A glutamate on a helix of the target, a bacterial DUF3568 family protein, sits among side chains from two loops of the starting nanobody. Nearby lie a lysine, a glutamine and several nonpolar residues. All structures and binding outcomes here are computed predictions, and none is an experimental measurement.

Target sequence: MPGIRDTVTSRYERPMDQVLNSAREVLSRTGTLTGDDVVNNAVSAKIDNRNVWVTVAEVEPLVTEVKVRVRSSRGTGDQAMAAEIDKQIALGLVVTP

Starting nanobody sequence: QVQLVESGGGMVQPGGSLRLSCAASGFTIGDYRMSWVRRAPGKGPEWVSSIREDGGTTLYADSVKGRFTISRDNAKNTLYLQMNSLKPEDTALYYCAKLELEGGRPTADWGQGTQVTVSS

Predicted structure:
């Protein structure tokens, strides 16, 4: 769909494994995991009537880039929900500095 | 100085209701996404719910969906959690949280928490 935004990208000063674990926790607590790919650093879930994909990558030492993509079951993007999921991932990183 | 003060906890029977409040000072709550987090005895922190600055988007943990409602009154600088159909599993110390990103470093401000006890 041209012009539809469905992705939020953020960078966190945290090890990639911690960010991926936080993403997994958020997705599993808010919905049902549909994929958990440790090799490709990706997790996915169905939350209510939306599909959510999260990928993480180390972009600098101890800096992890997170991409959260959210689409409805009809294929429309939900950038607002992507932003909320992203912020929940960040909250999970504050548990122990 | 950022300060968060939770209140409204107490003892209640299963099936009962409570309304938690979080009074904020030192910042304007309307500028931030806010969350409720709980910690049950002997367990780590569990995220419960979050709400967008304008109240537009809310998220809930599956364990509380349909029973809890997060809301905010930005004019009173206060966050709320309406808890209905309470279960013994909801027994926990409930905190409100404000998340910040300081140069990409996640930080949070927490209150002291308010105890909710659901006894059967």
């Amino acid at each position: 769909m041209p012009g539809i935004r469905d992705t939020v990208t953020s960078r966190y000063e945290r090890p990639m494994d911690q960010v991926l674990n936080s993403a997994r926790e958020v997705l599993s607590r808010t919905g049902t995991l549909t994929g958990d790919d440790v090799v490709n650093n990706a997790v996915s879930a169905k939350i209510d009537n939306r599909n959510v994909w999260v990928t993480v990558a180390e972009v600098e030492p101890l800096v992890t880039e997170v991409k959260v993509r959210v689409r409805s079951s009809r294929g429309t993007g939900d950038q607002a929900m992507a932003a909320e999921i992203d912020k929940q991932i960040a909250l999970g990183l504050v548990v122990t500095p | 100085q950022v300060q968060l003060v939770e209140s409204g906890g107490g003892m209640v029977q299963p099936g009962g209701s409570l309304r938690l409040s979080c009074a904020a000072s030192g910042f304007t709550i309307g500028d931030y996404r806010m969350s409720w987090v709980r910690r049950a005895p002997g367990k780590g922190p569990e995220w419960v719910s979050s709400i967008r600055e304008d109240g537009g988007t809310t998220l809930y943990a599956d364990s509380v969906k349909g029973r809890f409602t997060i809301s905010r009154d930005n004019a009173k600088n206060t966050l709320y959690l309406q808890m209905n159909s309470l279960k013994p599993e909801d027994t926990a110390l409930y905190y409100c949280a404000k998340l910040e990103l300081e140069g990409g470093r996640p930080t949070a401000d927490w209150g002291q928490g308010t105890q909710v006890t659901v006894s059967s």

Residues are numbered sequentially along each chain, not by an antibody scheme. Each variant is built on and compared with the working design, the best nanobody so far.

The edit p.Arg105Lys changes a CDR3 arginine that forms a salt bridge with target Glu13 and lies near the like charge of target Arg14. Predicted affinity falls. The variant cannot be placed reliably on the target, so its contacts are unknown, but positive charge alone seems insufficient. Arginine's reach and forked tip may matter.

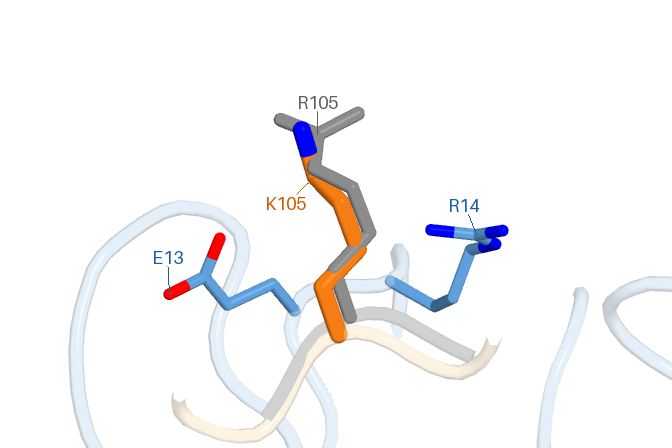
The p.Arg105Lys site, with the old side chain in gray, the new one in orange, and target Glu13 and Arg14 in blue. Dashes in these pictures mark polar contacts in a single prediction; the text goes by what most predictions agree on, which may be fewer bonds.

Further along CDR3, p.Ala108His replaces a methyl group resting against target Val94. Predicted affinity falls sharply, and no dependable binding arrangement emerges. A polar ring is probably too bulky for this close, nonpolar contact.

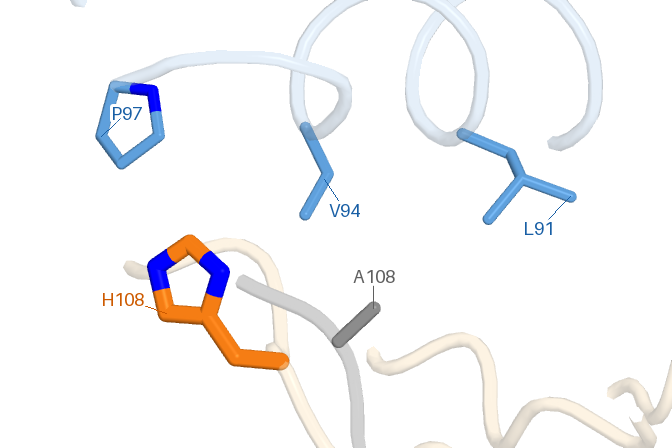
The p.Ala108His variant laid onto the earlier design's pose, with target Leu91, Val94 and Pro97.

In CDR2, p.Arg52Met removes the charge from a side chain lying against target Glu84, the helix glutamate. The result is a fall in predicted affinity, with the binder's placement uncertain. Methionine keeps much of arginine's bulk but may offer little to an acidic neighbor.

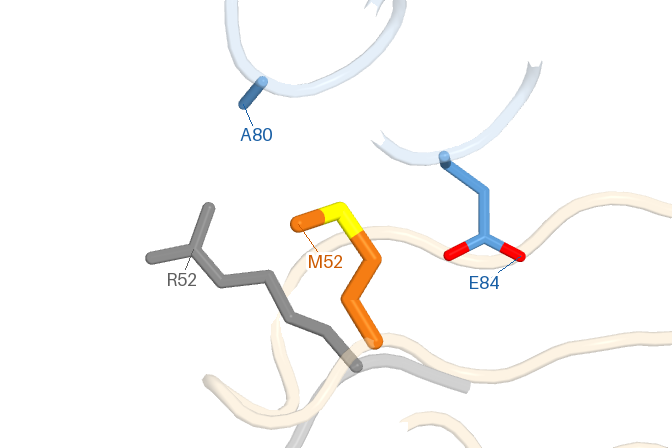
The p.Arg52Met site beside target Ala80 and Glu84.

The binder's Leu101, in CDR3, leans on target Tyr12, and p.Leu101Gln makes it polar. Predicted affinity holds steady, so leucine stays. Glutamine keeps the tyrosine contact and adds a hydrogen bond to target Lys87. Losses elsewhere, including the contact between binder Leu99 and target Ala90, may offset that bond.

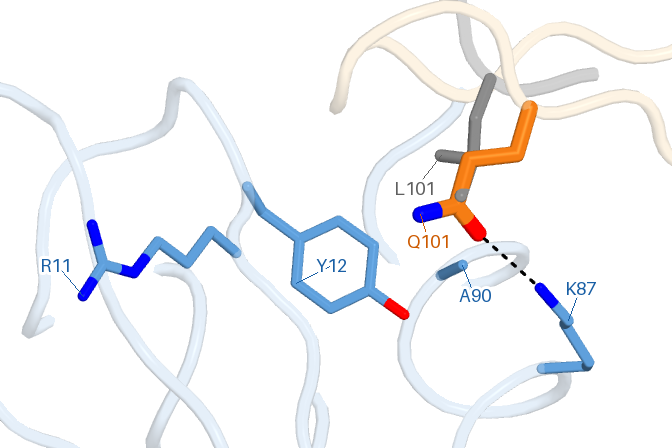
The p.Leu101Gln site with target Arg11, Tyr12, Lys87 and Ala90.

The edit p.Leu99Trp enlarges a CDR3 leucine nestled against target Lys87, Ala90 and Leu91. There is a steep fall in predicted affinity, and the modelled complex becomes unreliable. A surface that accommodates leucine may not readily accept a rigid double ring.

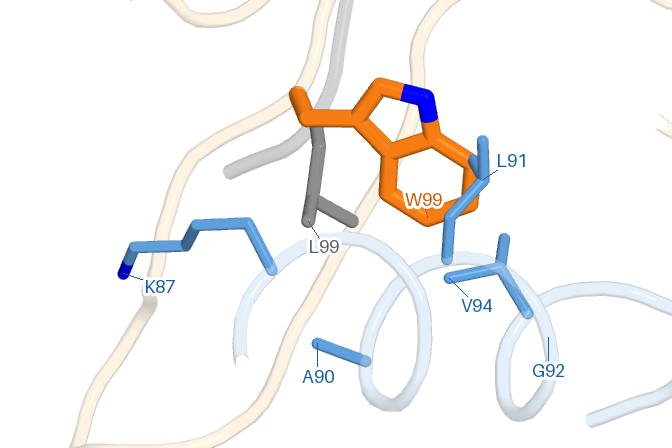
The p.Leu99Trp variant laid onto the earlier design's pose, with target Lys87, Ala90, Leu91 and Val94.

With p.Gly103Arg, a long, charged side chain appears at a CDR3 position that has no steady target contact. Predicted affinity is essentially unchanged, and glycine is retained. The arginine only grazes target Glu13. Other contacts shift, with binder Ser35 gaining a hydrogen bond to target Gln88, but bring no net benefit.

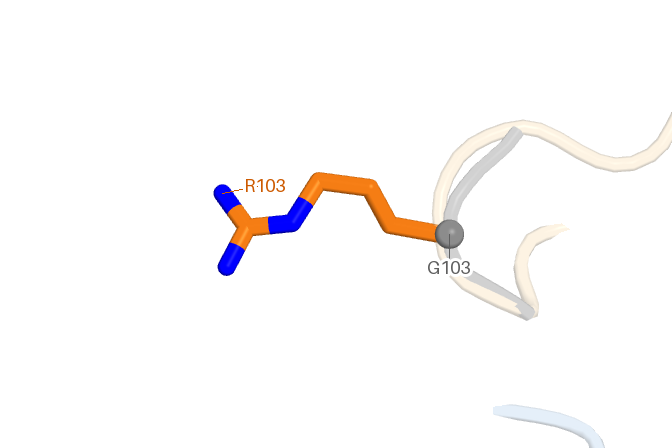
The p.Gly103Arg site, with no target residue close enough to draw.

In CDR1, p.Arg33Phe replaces an arginine that lies against target Glu84 and Lys87 and forms a salt bridge with the glutamate. Predicted affinity rises, and this variant becomes the working design. The ring keeps both packing contacts without the bridge. Binder Glu53 now pairs with target Lys87 and no longer crowds target Glu84, while binder Arg52 hydrogen-bonds to the backbone of target Ala80. Removing a positive charge beside the lysine plausibly favors the new pairing, outweighing the loss of hydrogen bonds from binder Trp47 and Ser50 to target Gln88.

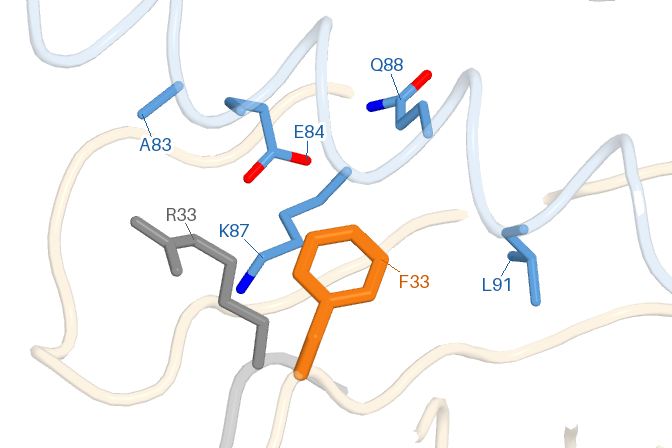
The p.Arg33Phe site with target Glu84, Lys87, Gln88 and Leu91.

The edit p.Gly103Tyr puts a ring on the CDR3 glycine, which now brushes target Glu13. Predicted affinity stays level, and the edit is set aside. Tyrosine finds no lasting partner on the target and probably faces solvent.

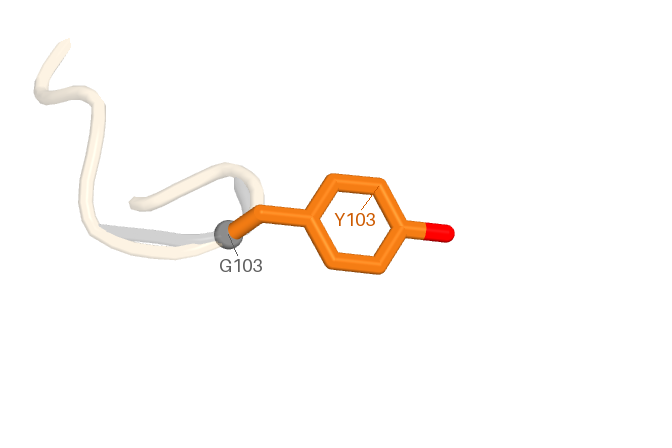
The p.Gly103Tyr site, with no target residue in drawing range.

The binder's Ser50, in CDR2, lightly touches target Glu84, Gln88 and Leu91. With p.Ser50His, predicted affinity falls. No trustworthy pose shows where histidine goes, but the space between these neighbors may be too narrow for its ring.

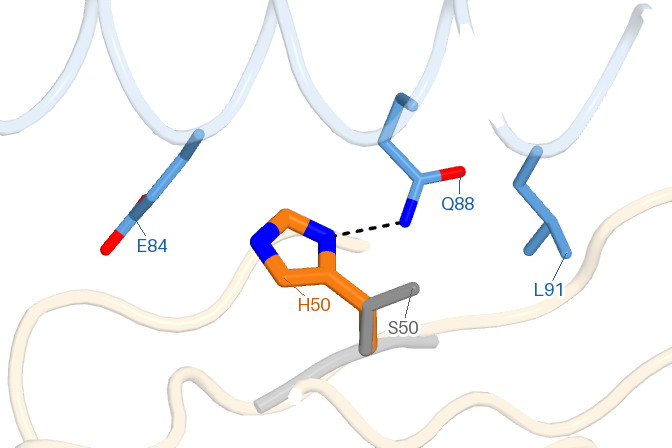
The p.Ser50His site with target Glu84, Gln88 and Leu91.

The edit p.Phe33Asp exchanges the ring lying against target Glu84 and Lys87 for a short acid. Predicted affinity falls, so phenylalanine remains. Aspartate makes no steady contact, and target Lys87 loses both its salt bridge to binder Glu53 and its packing with binder Leu99. Removing positive charge at position 33 is apparently not enough: the site seems to need packing surface, and the target glutamate may repel an acid.

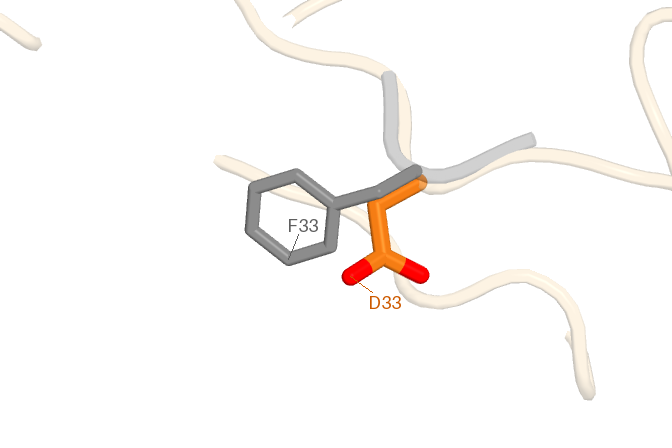
The p.Phe33Asp site, with the old binder laid onto the new pose and no target residue near enough to draw.

In CDR2, p.Arg52Ser shortens the arginine that rests on target Glu84 and reaches the backbone of target Ala80. Predicted affinity rises, and the edit joins the working design. The backbone of binder Ser52 now hydrogen-bonds to target Glu84, as does binder Ser50. Binder Trp47 and Ser50 regain their bonds to target Gln88, although binder Ala108 loses its contact with target Val94. A small polar residue may let CDR2 settle against the helix in a way that arginine and methionine do not.

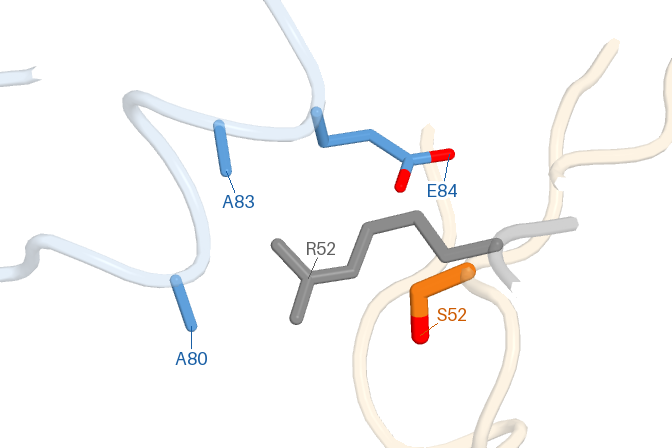
The p.Arg52Ser site with target Ala80, Ala83 and Glu84.

On this new background, p.Leu99Trp again replaces the leucine touching target Lys87, Ala90 and Leu91. Predicted affinity falls. Tryptophan reaches the same residues, and binder Leu101 gains packing against target Tyr12, so the contacts do not explain the loss. Excess bulk would fit both results at this position.

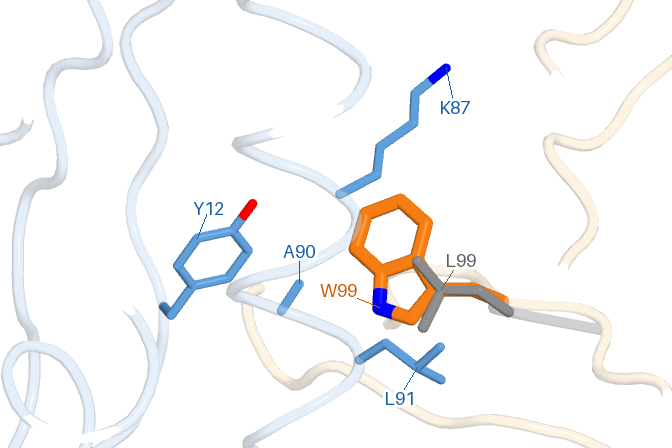
The p.Leu99Trp site with target Tyr12, Lys87, Ala90 and Leu91.

The edit p.Leu101Ile moves the branch point of a side chain that now only skims target Tyr12 and Ala90. A rise in predicted affinity follows, and isoleucine is carried forward. It fits against target Tyr12 and Lys87. Branching next to the backbone may steady the loop and present a better nonpolar surface to the tyrosine ring.

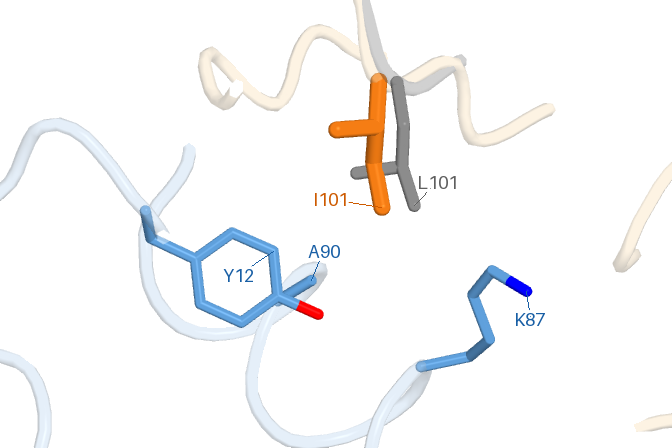
The p.Leu101Ile site with target Tyr12, Lys87 and Ala90.

Next door, p.Glu100Asn neutralizes a CDR3 residue with no steady target contact. Predicted affinity hardly moves, and glutamate stays. Asparagine is equally unengaged. Binder Pro106 trades its contact with target Val94 for packing against target Tyr12 and a backbone hydrogen bond to target Arg14, apparently an even exchange.

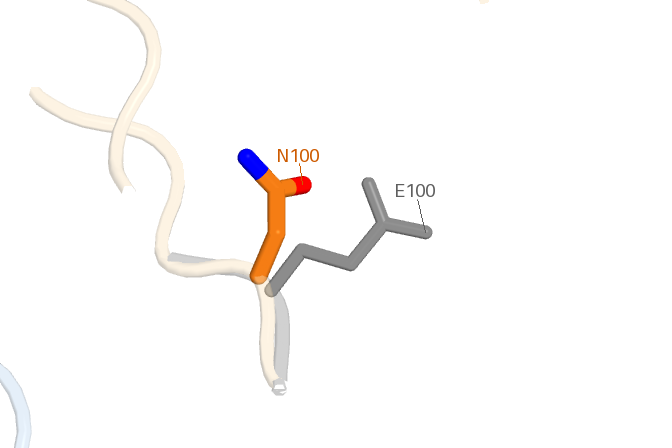
The p.Glu100Asn site, with no target residue close enough to show.

The edit p.Leu59Asp puts an acid where a CDR2 leucine covers target Met81, Glu84 and Ile85. Predicted affinity falls. Aspartate still touches target Glu84 and gains a hydrogen bond to target Gln88, but leaves both nonpolar partners. The backbone bonds from binder Ile51 and Ser52 to target Glu84 disappear, as does the bond from binder Ser50 to target Gln88. Lost hydrophobic contact and charge repulsion are likely causes.

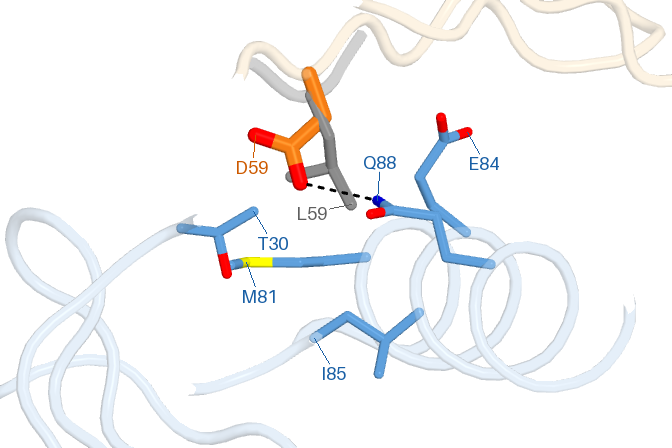
The p.Leu59Asp site with target Thr30, Met81, Glu84, Ile85 and Gln88.

In CDR3, p.Thr107Ser trims a methyl group from a residue that just reaches target Val94. Predicted affinity is about the same, and threonine is kept. Serine makes the same glancing contact, suggesting that the methyl contributes little.

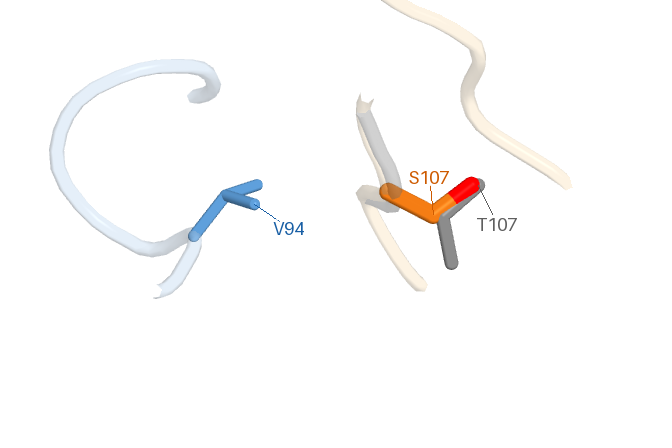
The p.Thr107Ser site beside target Val94.

The edit p.Ile29Phe enlarges a CDR1 residue that does not steadily engage the target. It leaves predicted affinity level and is not adopted. Phenylalanine finds no partner either, so this side chain probably lies outside the binding surface.

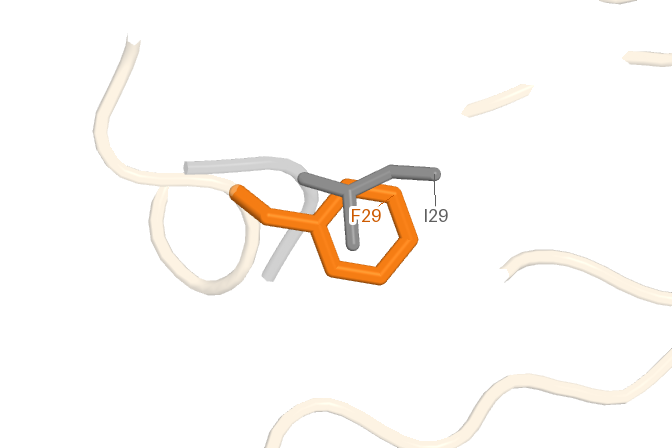
The p.Ile29Phe site, with no target residue near enough to show.

With p.Ile101Val, the side chain against target Tyr12 and Lys87 loses a carbon. Predicted affinity holds, and isoleucine remains. Valine keeps only the tyrosine contact. Because it also branches next to the backbone, that shape seems a better explanation for isoleucine's advantage over leucine than contact with the lysine.

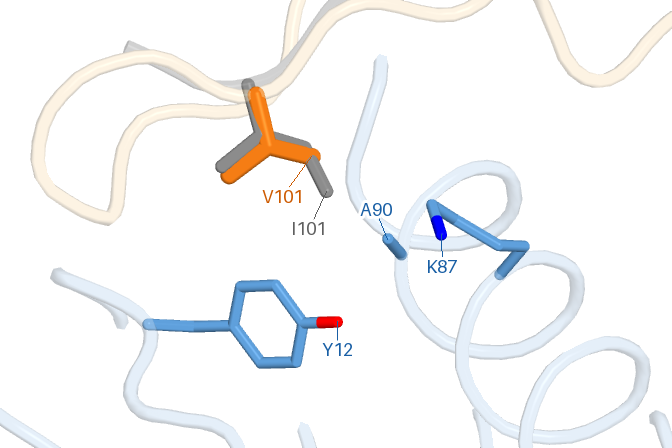
The p.Ile101Val site with target Tyr12, Lys87 and Ala90.

The edit p.Gly103Arg returns on the current working design, where the glycine lightly touches target Glu13. Predicted affinity shows no real change, and glycine stays. Arginine forms no persistent contact, consistent with a position that points toward solvent.

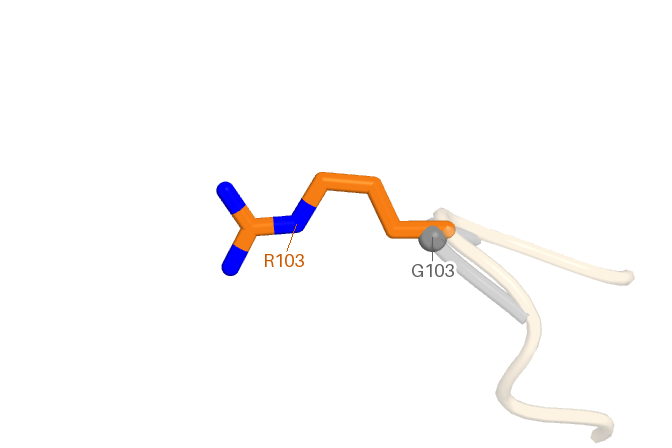
The p.Gly103Arg site, with no target residue within drawing range.

The best design overall is p.Arg33Phe + p.Arg52Ser + p.Leu101Ile. Its predicted affinity is far above that of the start, and its interface is modelled with confidence.

Final nanobody sequence: QVQLVESGGGMVQPGGSLRLSCAASGFTIGDYFMSWVRRAPGKGPEWVSSISEDGGTTLYADSVKGRFTISRDNAKNTLYLQMNSLKPEDTALYYCAKLEIEGGRPTADWGQGTQVTVSS

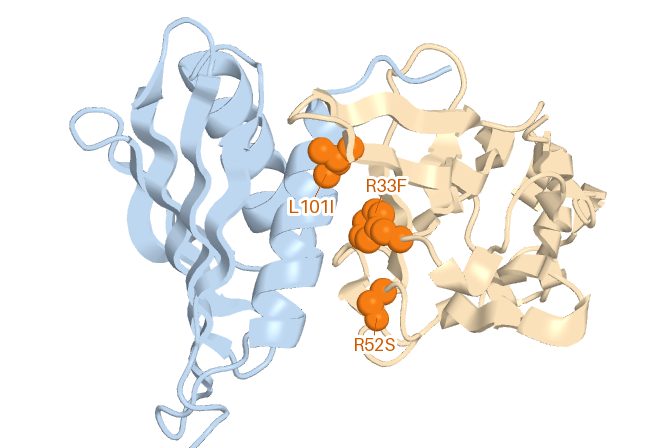
The whole final complex, with the target in pale blue, the binder in pale orange, and side chains that differ from the start as orange spheres.

The predictions favor a binder that fits closely against the target helix bearing Glu84, Lys87 and Gln88. On the binder, this means an aromatic ring at position 33, an acid at 53 to pair with the lysine, and small polar residues at 50 and 52, which join Trp47 in hydrogen bonding to the helix. Leucines at 59 and 99 cover the flanking nonpolar surfaces, and isoleucine or valine at 101 meets target Tyr12. Arginine is preferred to lysine at 105, opposite target Glu13.

The framework adds contacts that no variant tests, including binder Lys65 with target Asp48 and binder Trp110 with target Leu91, Thr96 and Pro97. The edits at binder positions 29, 100, 103 and 107 make little difference. The predictions disfavor bulky rings at 50, 99 and 108, methionine at 52, and aspartate at 33 or 59, where it gives up packing and brings a negative charge toward target Glu84.